Editing a nanobody against a Cardinium transposase family protein

The target was a transposase family protein from the Cardinium endosymbiont of Tipula unca: MALTYKKLSKYPHSLRRLVGIELSQLNAILTSLTPIWSKHLRNSYDRPGRYYKHDLGSMVSLLLIYYRSYTTQEFVGYLFDLDKSNVCRIIKKLEPLLASRF

The starting nanobody, numbered sequentially rather than by an antibody scheme, was: QVQLVESGGGLVQAEGSLRLSCLVSGDVYMYLEMGWYRQAPGKQREFVARIYRGGSPEYADSVRGRFTISKDNSKKTLYLQMGSLQPEDTAVYYCRLIAYRSYWGQGTQVTVSS

Predicted structure:
Amino acid sequence: MALTYKKLSKYPHSLRRLVGIELSQLNAILTSLTPIWSKHLRNSYDRPGRYYKHDLGSMVSLLLIYYRSYTTQEFVGYLFDLDKSNVCRIIKKLEPLLASRF
Amino acid sequence: QVQLVESGGGLVQAEGSLRLSCLVSGDVYMYLEMGWYRQAPGKQREFVARIYRGGSPEYADSVRGRFTISKDNSKKTLYLQMGSLQPEDTAVYYCRLIAYRSYWGQGTQVTVSS
Repeated sequence: MALTYKKLSKYPHSLRRLVGIELSQLNAILTSLTPIWSKHLRNSYDRPGRYYKHDLGSMVSLLLIYYRSYTTQEFVGYLFDLDKSNVCRIIKKLEPLLASRF
Repeated sequence: QVQLVESGGGLVQAEGSLRLSCLVSGDVYMYLEMGWYRQAPGKQREFVARIYRGGSPEYADSVRGRFTISKDNSKKTLYLQMGSLQPEDTAVYYCRLIAYRSYWGQGTQVTVSS
């Protein structure tokens, strides 16, 4: 069963252990990223046929688990039900946005 | 599946007010923003206002100070309070929701007479 932000947010203790920050801190990050990511998606809708499979909260959770756990992209892909190429794409797109904000 | 249904459009005299509503049905757990767009006859659809998940609004310059966007998450409803309406505000108004996809309503007609 795949991890999602929805599942993680229901269990804040487990979220903290997996992601490495409190749910309130994760939500603050998501709020900060929302205008930038939403603009990205608005612009992307001019290109038919490609949509993200996961919400922003799930993708940021994936990235934080990846860096906290010192694990492989294939392993976090298994957790979130994504192949390695999609994980790589998510990391490449989101990492600079998180770095510029933290 | 996600559906957006606008309501509250109609005919109103210049300087009047109107409140548009957009009811969101379906499961949209992690949306990023909702917004209003409008399309006058013979023109391209244009941005009016948006509100991000966190509550921050943005407005087109042409409506800033006259229109107010808001939402009620418990009712799954987006609002546009339109004041000081002018004939150039006449258009079909569309609700939009952005999550990992973009969803549009069917639109509601607003007509402002002089």

All structures here were computed, and every effect on binding is a prediction drawn from them, not a measurement.

When E33Y was introduced, the predicted verdict for binding was severe impairment. In CDR1, the binder's E33 had formed a hydrogen bond to target S38 and a salt bridge with target R42. The mutant could not be placed reliably on the target. Tyrosine is bulkier and uncharged, so it probably could not replace the acid beside that arginine.

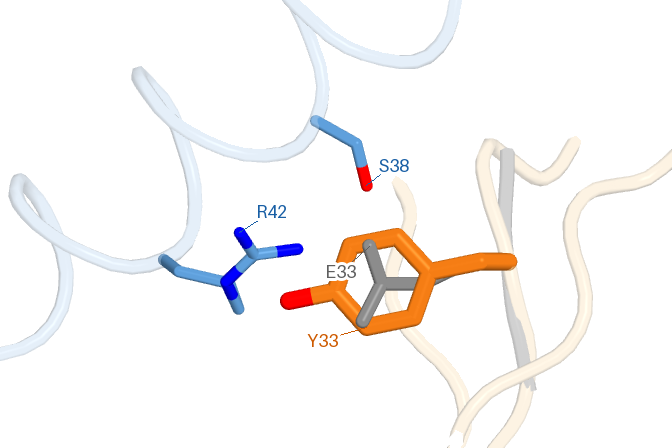
E33Y, laid onto the earlier pose, is shown with target S38 and R42, with the old side chain gray, the new one orange and target residues blue. Each close-up shows one of several predicted models, with close polar atoms joined by dashes; a bond that most other predictions lack is treated as absent in the text.

The next mutant carried I98F and was predicted to be strongly destabilizing for binding. The binder's I98, in CDR3, had rested against target L41 and R42. Phenylalanine kept the hydrophobic character but gave no dependable complex, suggesting that a rigid ring fitted this space poorly.

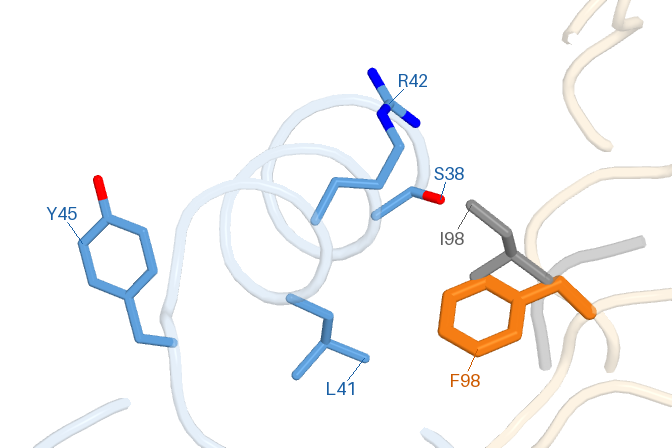
I98F is shown with target S38, L41, R42 and Y45.

Once Y29W and I98Y were introduced together, the modelled interaction weakened greatly. The binder's Y29, in CDR1, had lain against target Y5 and K6 and hydrogen-bonded to S9. The mutant's placement was uncertain. A second poor result with a ring at position 98 was suggestive, but the tryptophan could also have contributed.

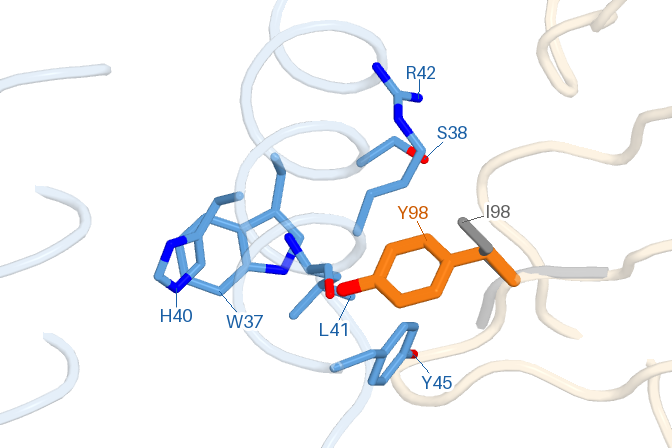
I98Y, laid onto the earlier pose, is shown with target W37, S38, H40, L41, R42 and Y45.

With Y29D in place, predicted binding stayed about level. Aspartate gave up the tyrosine's packing and hydrogen bond but formed a salt bridge with target K6, while the binder's M30 lost touch with target L30. The new charge pair may have offset these losses. The starting design remained the running best.

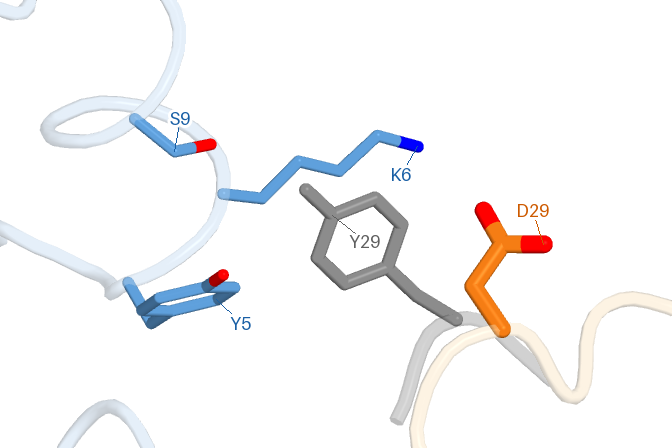
Y29D is shown with target Y5, K6 and S9.

The takeaway for L32H was that predicted binding deteriorated. Histidine touched the same target residues as this CDR1 leucine had, namely T34, W37, S38 and L56, although the binder's M30 again lost target L30. A polar ring may have suited this partly hydrophobic patch less well, but the contacts alone did not settle the cause.

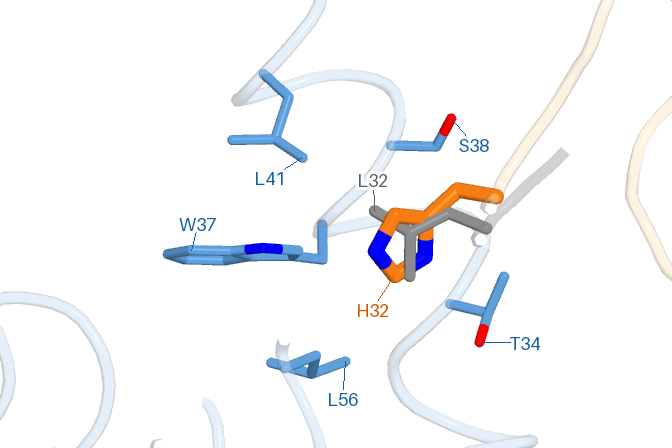
L32H is shown with target T34, W37, S38, L41 and L56.

Under A99V, the computed affinity moved upward. In CDR3, alanine had only grazed target L41 and Y45, and valine only grazed L41 and D55. Such faint contacts did not explain the gain, though a branched side chain might have steadied the loop. This mutant became the running best.

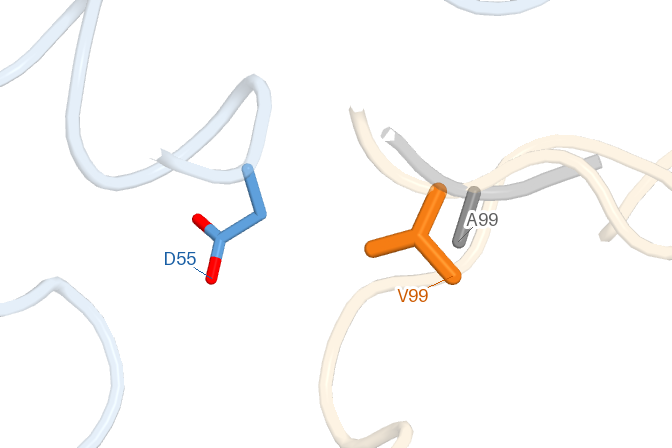
A99V is shown with target D55.

When Y29F and L32D were added, the predicted verdict was impairment. Phenylalanine stayed against target Y5 and K6 but lacked the hydroxyl that had bonded to S9. Aspartate barely reached the patch that leucine had covered. Placing a charge beside target W37 and L56 was plausibly costly, although the two edits were not separated.

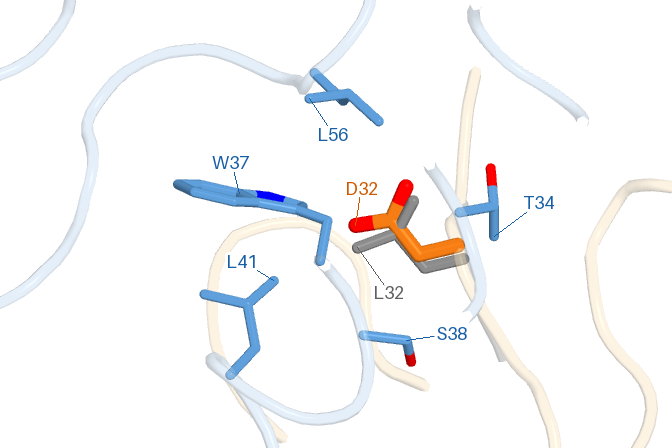
L32D is shown with target T34, W37, S38, L41 and L56.

The mutant carrying R53W was predicted to be strongly stabilizing for binding. In CDR2, arginine had hardly touched target T34, whereas tryptophan packed against it. The binder's M30 also gained target L56, and its L32 gained target L41. The broad indole ring probably covered the helix surface better and helped to seat CDR1. R53W joined A99V in the running best.

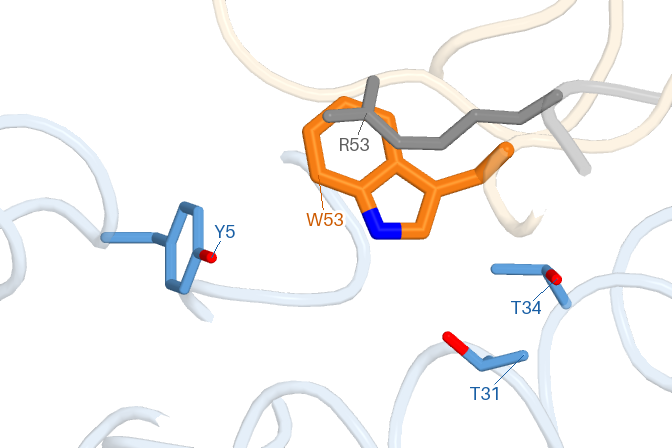
R53W is shown with target Y5, T31 and T34.

Once L32S was introduced, the modelled interaction persisted essentially unaltered, and the running best kept leucine. Serine touched only target S38, giving up T34, W37, L41 and L56. Leucine's packing thus seemed dispensable, at least with the binder's W53 present. A small neutral side chain may have been easier to accommodate here than a polar ring or a charge.

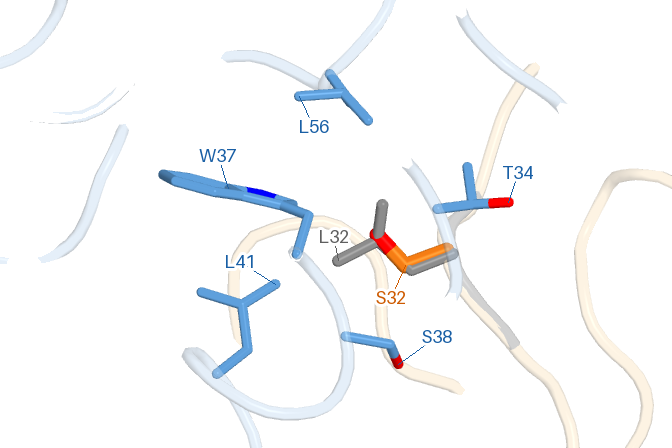
L32S is shown with target T34, W37, S38, L41 and L56.

With D27E and Y52T in place, predicted binding fell steeply. The binder's D27, in CDR1, had formed a salt bridge with target K6, and its Y52, in CDR2, had lain against target P35 and S38. No reliable arrangement emerged for the mutant. Either lengthening the acid or removing the ring could have been responsible.

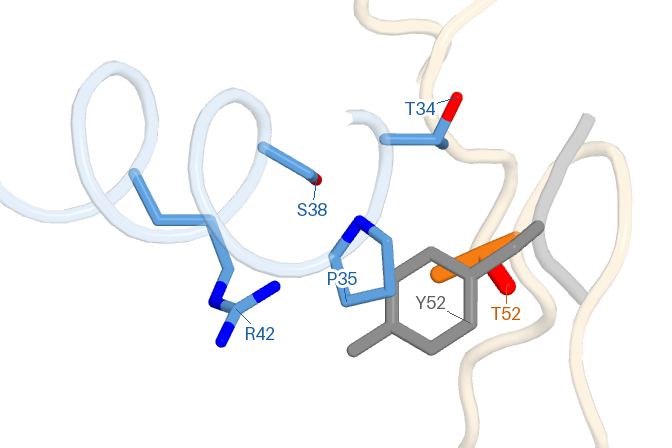
Y52T is shown with target T34, P35, S38 and R42.

For R50D, the takeaway was that predicted binding deteriorated sharply. The binder's R50, in CDR2, had packed against target R42 despite their shared positive charge. An acid might have been expected to attract R42, yet the complex could no longer be modelled with confidence. Arginine's packing, or its support of neighbouring binder residues, perhaps outweighed the repulsion.

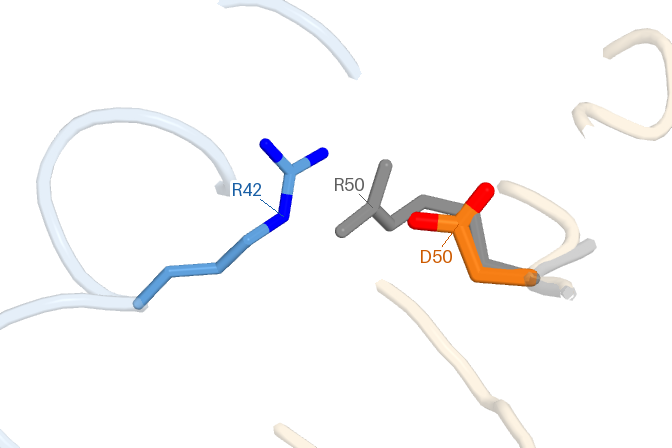
R50D, laid onto the earlier pose, is shown with target R42.

Under M30Y and R50E, the computed affinity moved far downward. The binder's M30, in CDR1, had nestled among target Y5, L30, D55 and L56. The mutant had no trustworthy pose. The result echoed the other charge reversal at position 50, but replacing flexible methionine with a stiff ring might also have mattered.

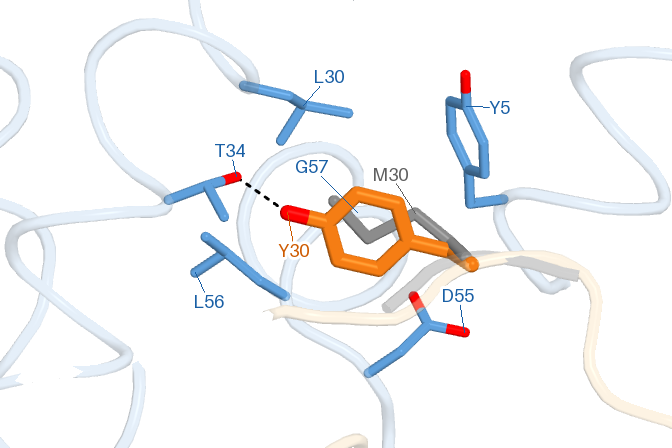
M30Y is shown with target Y5, L30, T34, D55, L56 and G57.

When Y29I and S102Y were introduced, the predicted verdict was improvement. Isoleucine kept the packing on target Y5 and K6 without the hydrogen bond to S9. In CDR3, serine had touched target Y45, whereas tyrosine lay against P48, and proline often makes a good partner for an aromatic ring. Elsewhere, the binder's W53 gained target T31 and its M30 traded L56 for G57. Binder I98 and R101 lost target L41 and Y51, respectively, and binder R96 came near the like charge of target R42. Neither edit could be credited alone, and both entered the running best.

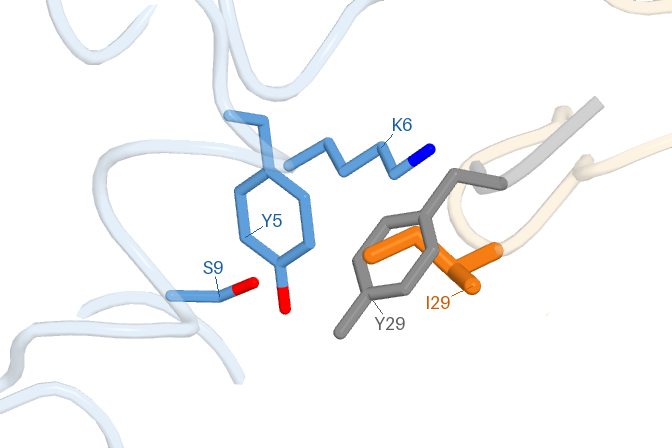
Y29I is shown with target Y5, K6 and S9.

The mutant combining M30F and E58Q was predicted to be destabilizing for binding. Phenylalanine retained target Y5 and D55 and exchanged G57 for L30 and L56. In CDR2, glutamate had brushed target R42, whereas glutamine made no lasting contact. The binder's W53 lost target T31 and T34, and its Y100 lost a backbone hydrogen bond to target G49. The ring may have displaced these neighbours, though the loss of negative charge near R42 offered another explanation.

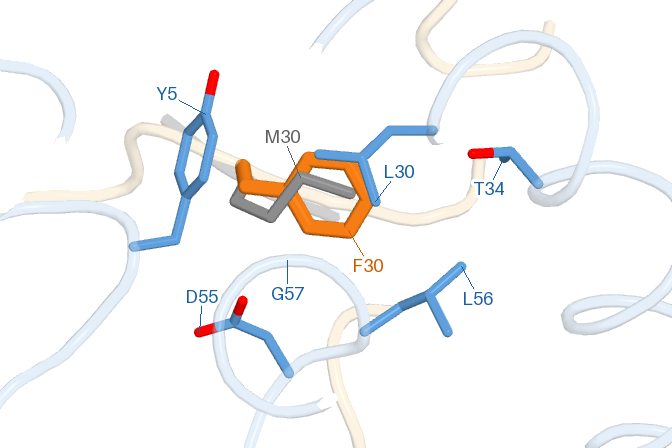
M30F is shown with target Y5, L30, T34, D55, L56 and G57.

Once Y52F was introduced, the modelled interaction persisted at much the same strength. The binder's tyrosine had by now acquired a hydrogen bond to target R42. Phenylalanine lost this bond but still lay against P35 and S38, which suggested that the hydroxyl contributed little. The running best kept tyrosine.

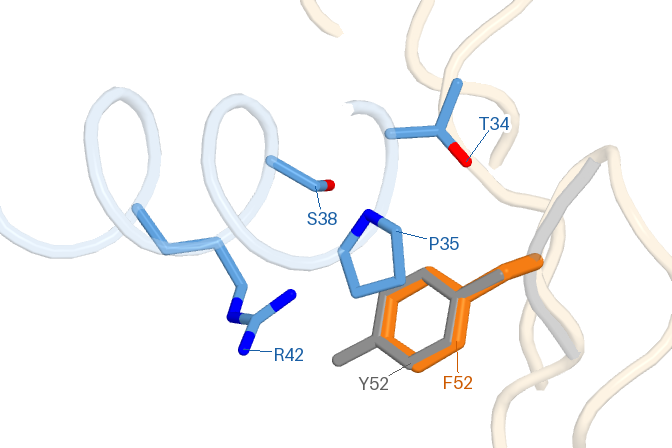
Y52F is shown with target T34, P35, S38 and R42.

With R50Y in place, predicted binding fell heavily. Tyrosine removed the like charge beside target R42 and could in principle have stacked against it, but the binder's position became uncertain. Since neither an acid nor this ring had substituted successfully, something particular to arginine seemed to matter, for reasons the contacts left open.

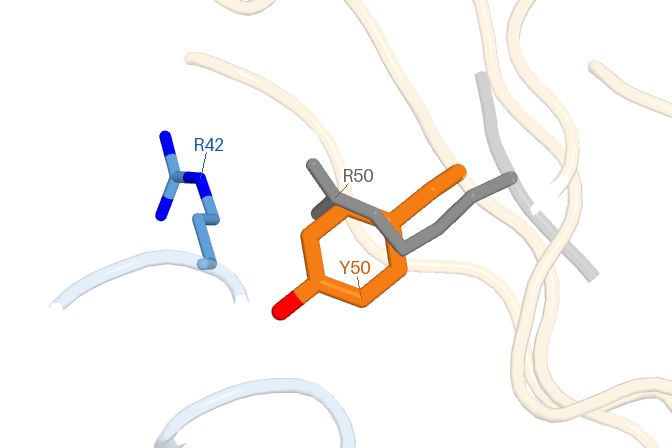
R50Y is shown with target R42.

The best design overall carried Y29I, R53W, A99V and S102Y. It had a confidently modelled interface and was predicted to bind far better than the start. Its sequence was: QVQLVESGGGLVQAEGSLRLSCLVSGDVIMYLEMGWYRQAPGKQREFVARIYWGGSPEYADSVRGRFTISKDNSKKTLYLQMGSLQPEDTAVYYCRLIVYRYYWGQGTQVTVSS

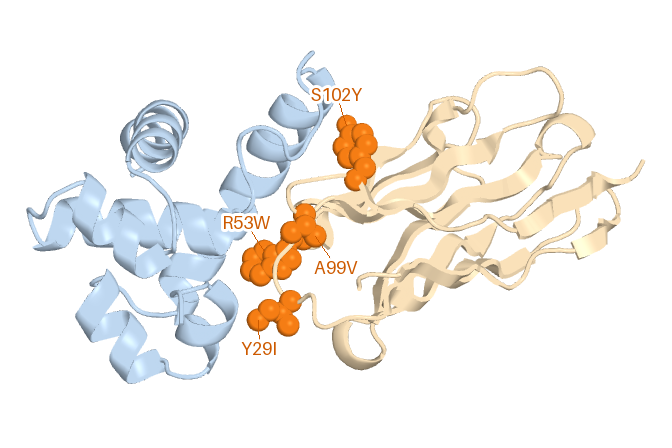
The final complex is shown with the target pale blue, the binder pale orange and the side chains that differ from the start as orange spheres.

For this target, the predictions favored a broad aromatic side chain at binder position 53, where tryptophan finally covered target N27, L30, T31 and T34. They favored keeping binder E33 against target S38 and R42, and binder R50 beside R42 despite the like charge. Either tyrosine or phenylalanine served at binder position 52, against target P35 and S38. In CDR3, they favored isoleucine at 98 and valine at 99, with Y100 lying along target residues 52 to 54. Tyrosine at 102, against target P48, was favored as a pair with isoleucine at 29, against target Y5 and K6. The best design also kept binder D27 paired with target K6 and binder M30 against target Y5, D55 and G57. Position 29 tolerated aspartate, and position 32 accepted leucine or serine.

The predictions argued against tyrosine at binder position 33, phenylalanine at 98, histidine at 32, and aspartate or tyrosine at 50. Rings at 30, aspartate at 32, glutamate at 27 or 50, threonine at 52 and tyrosine at 98 also warranted caution, although each was tested only alongside another edit.